Engineer: The target is Protein YffB, with this sequence: MLLTVFGIPNCDTVKKARRWLDERGVAYRFHDVRKDGLDAARLQGWIDAVGWEKLLNKAGTTFRKLPEAQKEGLDAAAAKALMLEQPAMIRRPVVEAGGEISVGFSAADWQARFAA

The starting design is an 82-residue minibinder: GNSLATLRRLRAEFIPGLRELIRDLLARHRRDPSITLDDFIINADDLADEFFRAYGITEAEQVMFVPPPDNAVAEYDRLRHQ

Predicted structure:
């Protein structure tokens, strides 16, 4: 099963998640969404699987600095555009595991899913 | 939502935690200059996201958690201009 971890390498949560995989010898590919970009079709696939509200980080300054009109009444298309333009607003990590998409790191959740 | 008293208590926990993160990231930058202010911002954004979700802090309530300007940005700016 191919495991791909999407994120930003200096993000502490991403480092924690990668260390968790490394300690268990779980093979994965890492994709840096800020340095290498993110394909719009791939992001649409994530939105289809888990919903834009699970993906978009509205809590941080990157989102909060946006013009108020952009922050009110968001829908999937507007959220997708924001995340493509500024991948830092995508919650991290996003993991593709076979056909499954997950968002965020939880040692308990990952234990159940990956540490058979 | 949360009561004002609860929000004030949570803010009092959040602001020092954010400042510790800032100090830690500056120390990491000194050891590894590839860590930039942009990396600080993403980690601060993630800290806020995790905290607000954990305590059920609504979007309307989150305005109370904007930290006052601090030395981290100024220190980072000085370092990159030396």

Where does it sit?

Analyst: Mainly through its second helix, it lies across target loops and helices that include Ile8, Asn10 to Thr13, Arg34, Asn57 to Thr62, Arg64, Arg91 and Arg92. All structures and outcomes here are predictions from modeled interfaces, not measurements. Each step is compared with the parent, the best design so far.

Engineer: Binder Asp46 forms a salt bridge with target Arg92. What does Asp46Trp do?

Analyst: It ranks far worse and is dropped. No reliable placement emerges, perhaps because a bulky neutral ring cannot replace the charge pair.

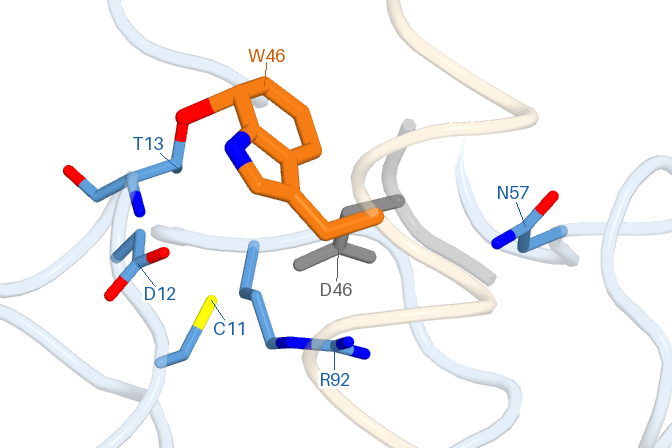
Asp46Trp near target Thr13, Asn57 and Arg92, with the old side chain gray, the new one orange and target residues blue. In every panel, a dashed line is a polar contact in that particular model; some don't hold up in repeat predictions, and the text doesn't count them.

Engineer: And Leu21Val with Asp49Ser? Leu21 grazes target Asp12, while Asp49 rests against target Asn57 and salt-bridges Arg91.

Analyst: The pair is far inferior by the score, so the parent stays. The binder's position becomes uncertain. Losing the salt bridge may matter, but neither substitution is isolated.

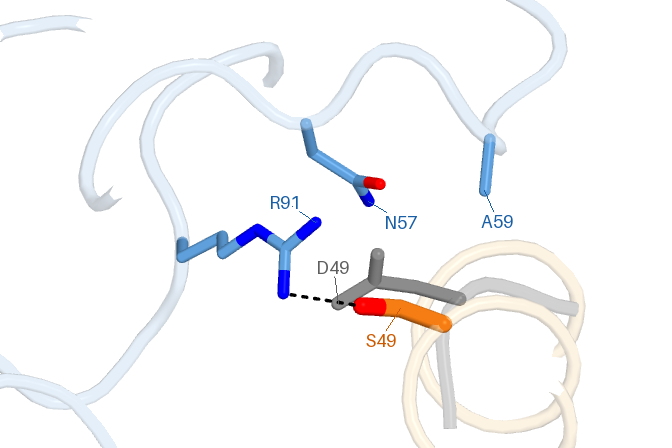
Asp49Ser beside target Asn57, Ala59 and Arg91.

Engineer: Ile42 nestles against target Ile8 and Cys11. How does Ile42Val fare?

Analyst: It ranks about the same and is not adopted. Valine keeps Ile8 and loses Cys11, while its backbone hydrogen-bonds to target Arg92, possibly an even trade.

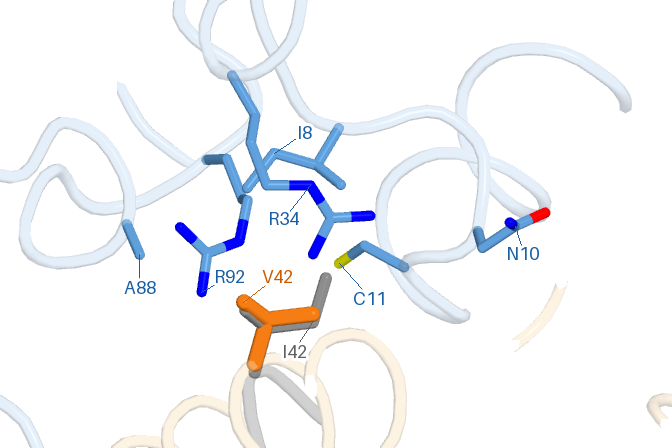
Ile42Val among target Ile8, Cys11 and Arg92.

Engineer: What about Asp49Ala alone, at the contact with target Asn57 and Arg91?

Analyst: A weaker binder is expected, so Asp49 stays. Alanine makes no lasting contact, and binder Asp45 loses hydrogen bonds to target Asn57 and Thr62. The salt bridge probably helps seat this stretch of helix.

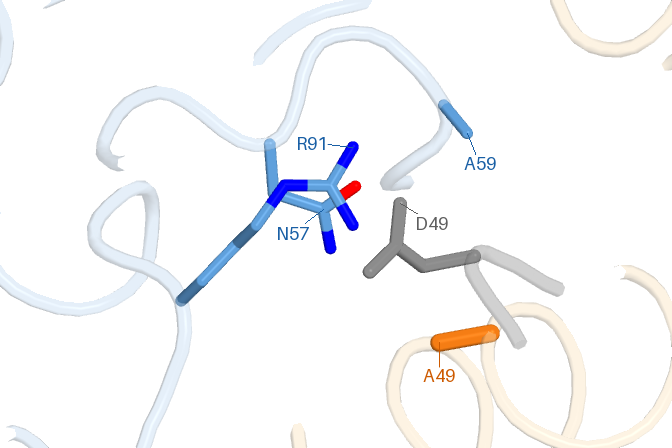
Asp49Ala with target Asn57, Ala59 and Arg91.

Engineer: Glu50 hydrogen-bonds to target Thr13. What happens with Glu50Gln?

Analyst: This step ranks better and becomes the parent. Glutamine keeps that bond. A neutral amide may cost less to shield from water than an acid without a positive partner.

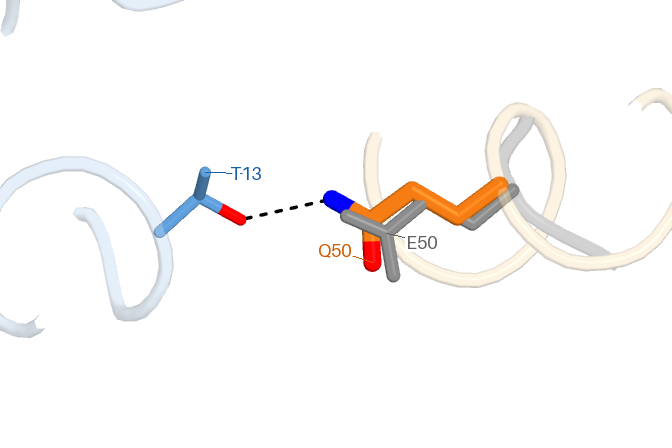
Glu50Gln next to target Thr13.

Engineer: Asn43 hydrogen-bonds to the target backbone at Asn10 and Asp12, and touches Cys11 and Asp12. What of Asn43Gly?

Analyst: It ranks far worse and is discarded. Glycine holds no stable contact, and binder Arg28 loses its salt bridge to target Asp12. Removing the amide likely costs an anchor, and glycine may also loosen the helix.

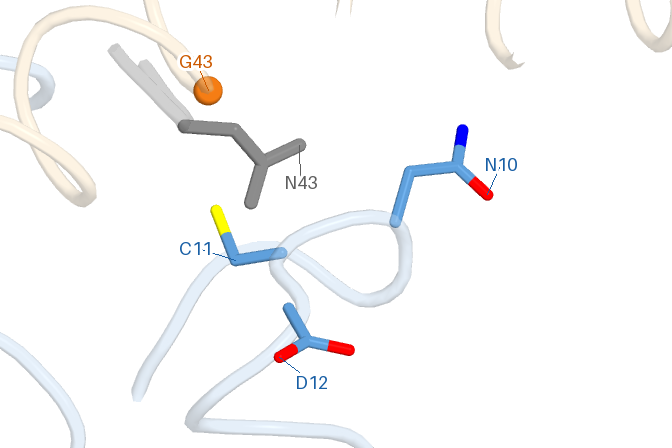
Asn43Gly beside target Asn10, Cys11 and Asp12.

Engineer: In this parent, Ile42 touches target Ile8 and Cys11, and its backbone bonds to Arg92. How does Ile42Val do here?

Analyst: It is superior by the score and is carried forward with Gln50. Valine again loses Cys11, keeping the rest. The contacts don't explain the gain, but a substitution's value can apparently depend on its background.

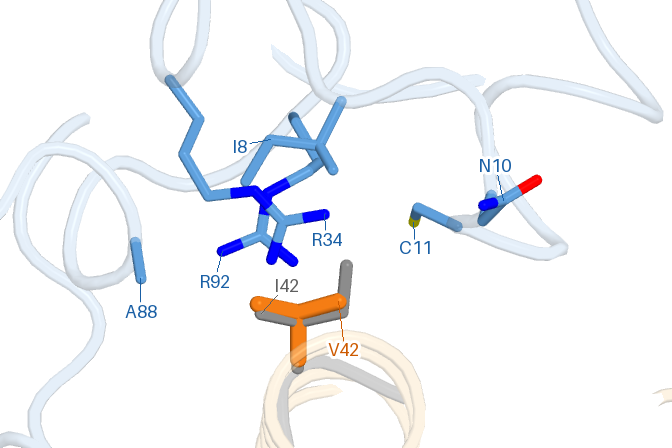
Ile42Val with target Ile8, Cys11, Ala88 and Arg92.

Engineer: Phe52 leans on target Ala59. What does Phe52His give?

Analyst: A much weaker binder is predicted, so Phe52 remains. Histidine still meets Ala59, and binder Val42 picks up target Cys11. A more polar ring may simply suit alanine's methyl group less well.

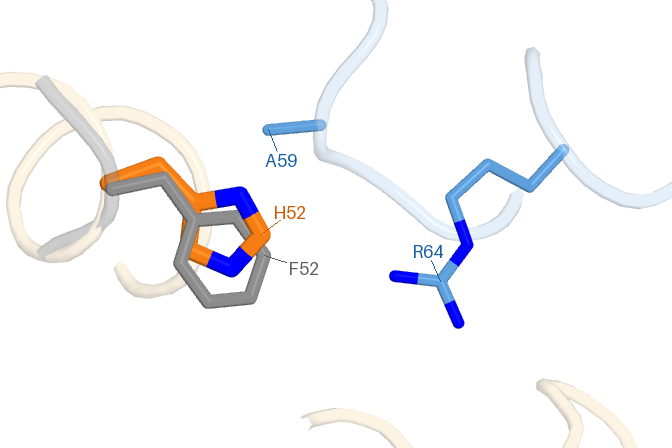
Phe52His near target Ala59 and Arg64.

Engineer: Arg53 lies against target Arg91, positive beside positive. And Arg53Val?

Analyst: It ranks far worse, leaving the parent unchanged. Valine hardly reaches Arg91. Lost packing, or valine's poor fit in helices, may outweigh any relief from repulsion.

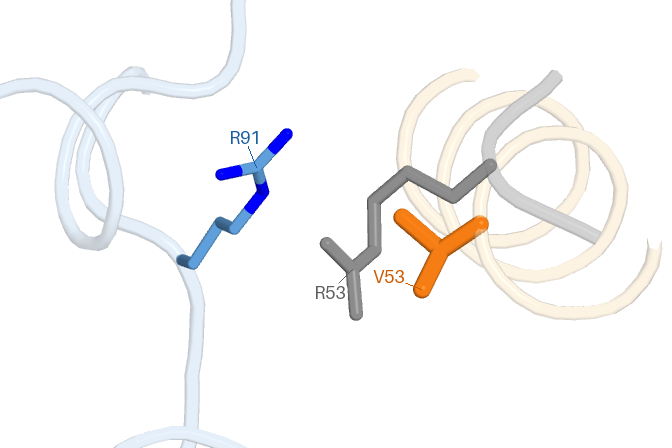
Arg53Val beside target Arg91.

Engineer: Val42 touches target Ile8, with a backbone bond to Arg92. What follows from Val42Thr?

Analyst: By the score it is far inferior, and valine stays. The backbone bond survives, but the Ile8 contact goes. Threonine is about valine's size, which suggests that nonpolar character matters here.

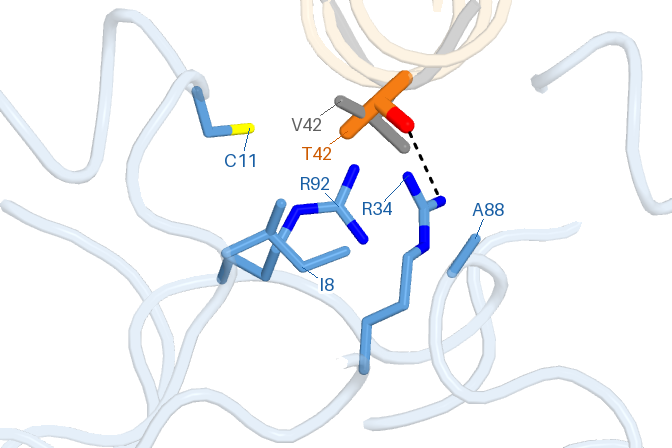
Val42Thr among target Ile8, Ala88 and Arg92.

Engineer: How about Asp45Asn with Gln50Met? Asp45 rests on target Gly60 and hydrogen-bonds to Asn57, Thr61 and Thr62, while Gln50 bonds to target Thr13.

Analyst: Together they rank far worse, and neither is kept. Asn45 loses the bond to Thr62's backbone, and Met50 only brushes Thr13. Either loss of polar pairing could be responsible.

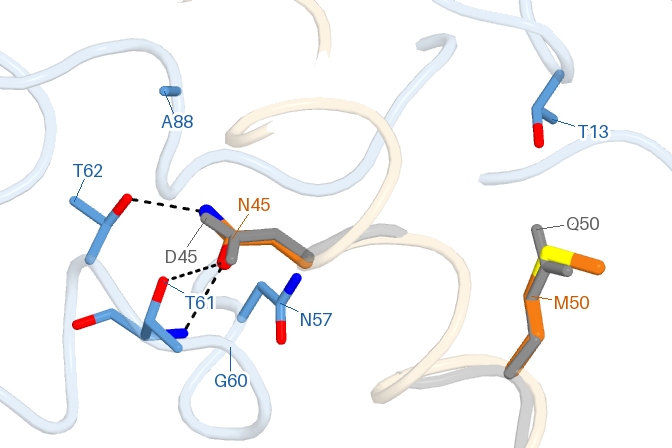
Asp45Asn and Gln50Met with target Thr13, Gly60, Thr61 and Thr62.

Engineer: And Val42Trp with Pro69Gln? Val42 meets target Ile8 and Arg92, and Pro69, in the binder's third helix, meets target Thr61.

Analyst: This design is expected to bind much more weakly and is set aside. Tryptophan keeps valine's contacts and adds target Cys11, Val33, Arg34, Pro87 and Ala88, while Gln69 has no persistent partner. The ring may crowd the site, though the two effects cannot be separated.

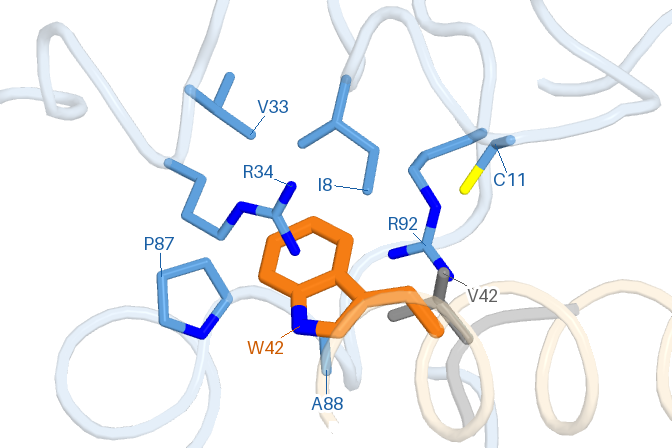
Val42Trp amid target Ile8, Val33, Arg34, Pro87 and Ala88.

Engineer: Ile35, in a binder loop, skims target Asn10. Asn43 bonds to the target backbone at Asn10 and Asp12 and touches Cys11. What about Ile35Tyr with Asn43Arg?

Analyst: The parent stands, as this ranks far worse. Tyr35 still only skims Asn10. Arg43 salt-bridges Asp12 but loses the bond to its backbone and nears the positive target Lys15, while binder Arg28 loses its own bridge to Asp12. Taken with the glycine result, this suggests a preference for asparagine, though Tyr35 may contribute.

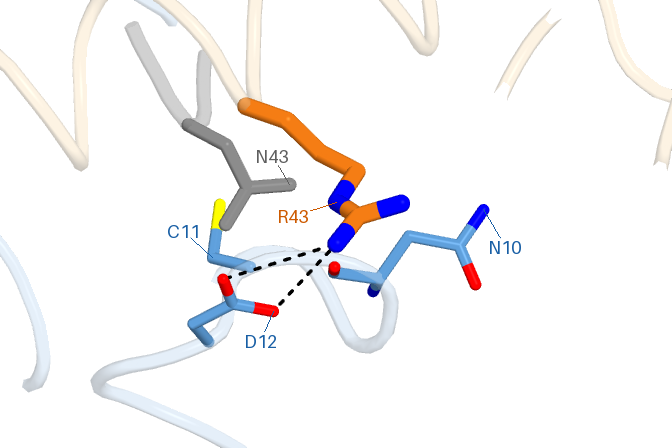
Asn43Arg beside target Asn10, Cys11 and Asp12.

Engineer: His29, in the binder's first helix, has no regular partner, and Pro69 touches target Thr61. How do His29Phe and Pro69Ile fare?

Analyst: A stronger binder is expected, and both enter the parent. Phe29 lies against target Asp12, Ile69 lightly brushes target Thr61 and Arg64, and binder Asp70 gains a salt bridge to Arg64. Binder Arg28 is no longer near target Lys15, though binder Ala48 loses target Ala59. New packing and better charge pairing may explain it, but neither substitution earns the credit alone.

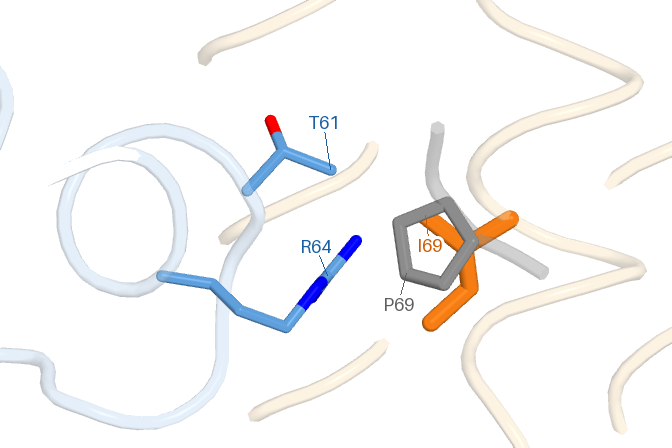
Pro69Ile near target Thr61 and Arg64.

Engineer: Pro68 makes no sustained target contact. What does Pro68Leu change?

Analyst: It is about level by the score, so proline stays. Leucine finds no partner either, which may be why. Elsewhere, binder Ile35 gains contact with target Asn10, and Val42 loses its backbone bond to target Arg92.

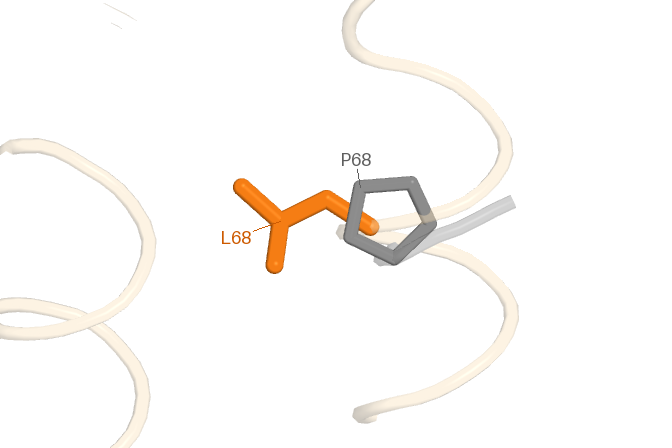
Pro68Leu, with no target residue close enough to draw.

Engineer: Asp38 only just reaches target Arg34. And Asp38Glu?

Analyst: The ranking is essentially unchanged, and the parent is retained. The longer acid still only grazes Arg34, so its reach seems to add nothing.

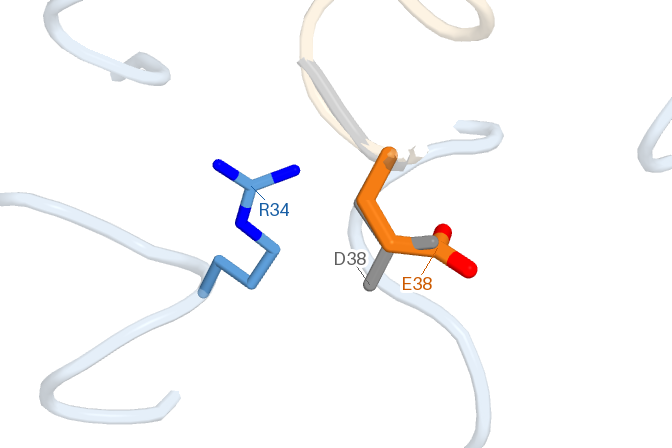
Asp38Glu near target Arg34.

Engineer: Which design is best overall?

Analyst: The one carrying His29Phe, Ile42Val, Glu50Gln and Pro69Ile, which ranks far better than the start and has a confidently predicted interface: GNSLATLRRLRAEFIPGLRELIRDLLARFRRDPSITLDDFIVNADDLADQFFRAYGITEAEQVMFVPPIDNAVAEYDRLRHQ

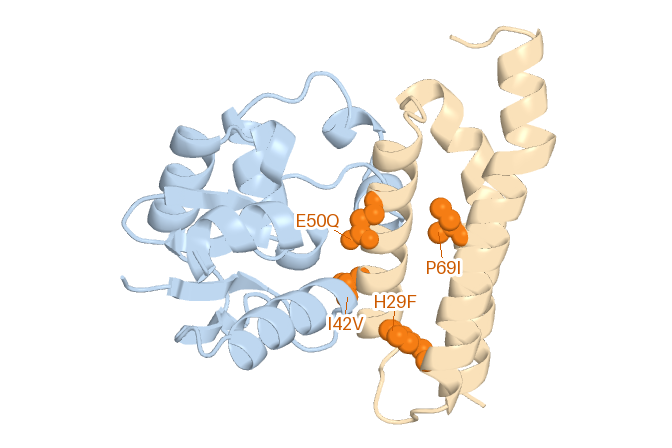
The final complex, with the target pale blue, the binder pale orange and side chains that differ from the start as orange spheres.

Engineer: So what does this target want from a binder?

Analyst: The predictions favor a second helix whose acids meet the target's arginines: Asp46 with Arg92, Asp49 with Arg91 and the unvaried Asp39 with Arg34. They also favor closely matched hydrogen bonding, from Asn43 to the target backbone at Asn10 and Asp12, from neutral Gln50 to target Thr13, and probably from Asp45 to target Thr61 and Thr62.

Binder position 42 does best with a modest nonpolar side chain against target Ile8, and position 52 with phenylalanine over target Ala59. Arg53 is preferred to valine despite its charge. Phe29 and Ile69 are favored as a pair, in a design where Arg28 and Asp70 salt-bridge target Asp12 and Arg64, respectively.

The predictions argue against trimming binder positions 43 or 49, adding polarity at 42 or 52, and putting a bulky ring at 46 or, less certainly, at 42.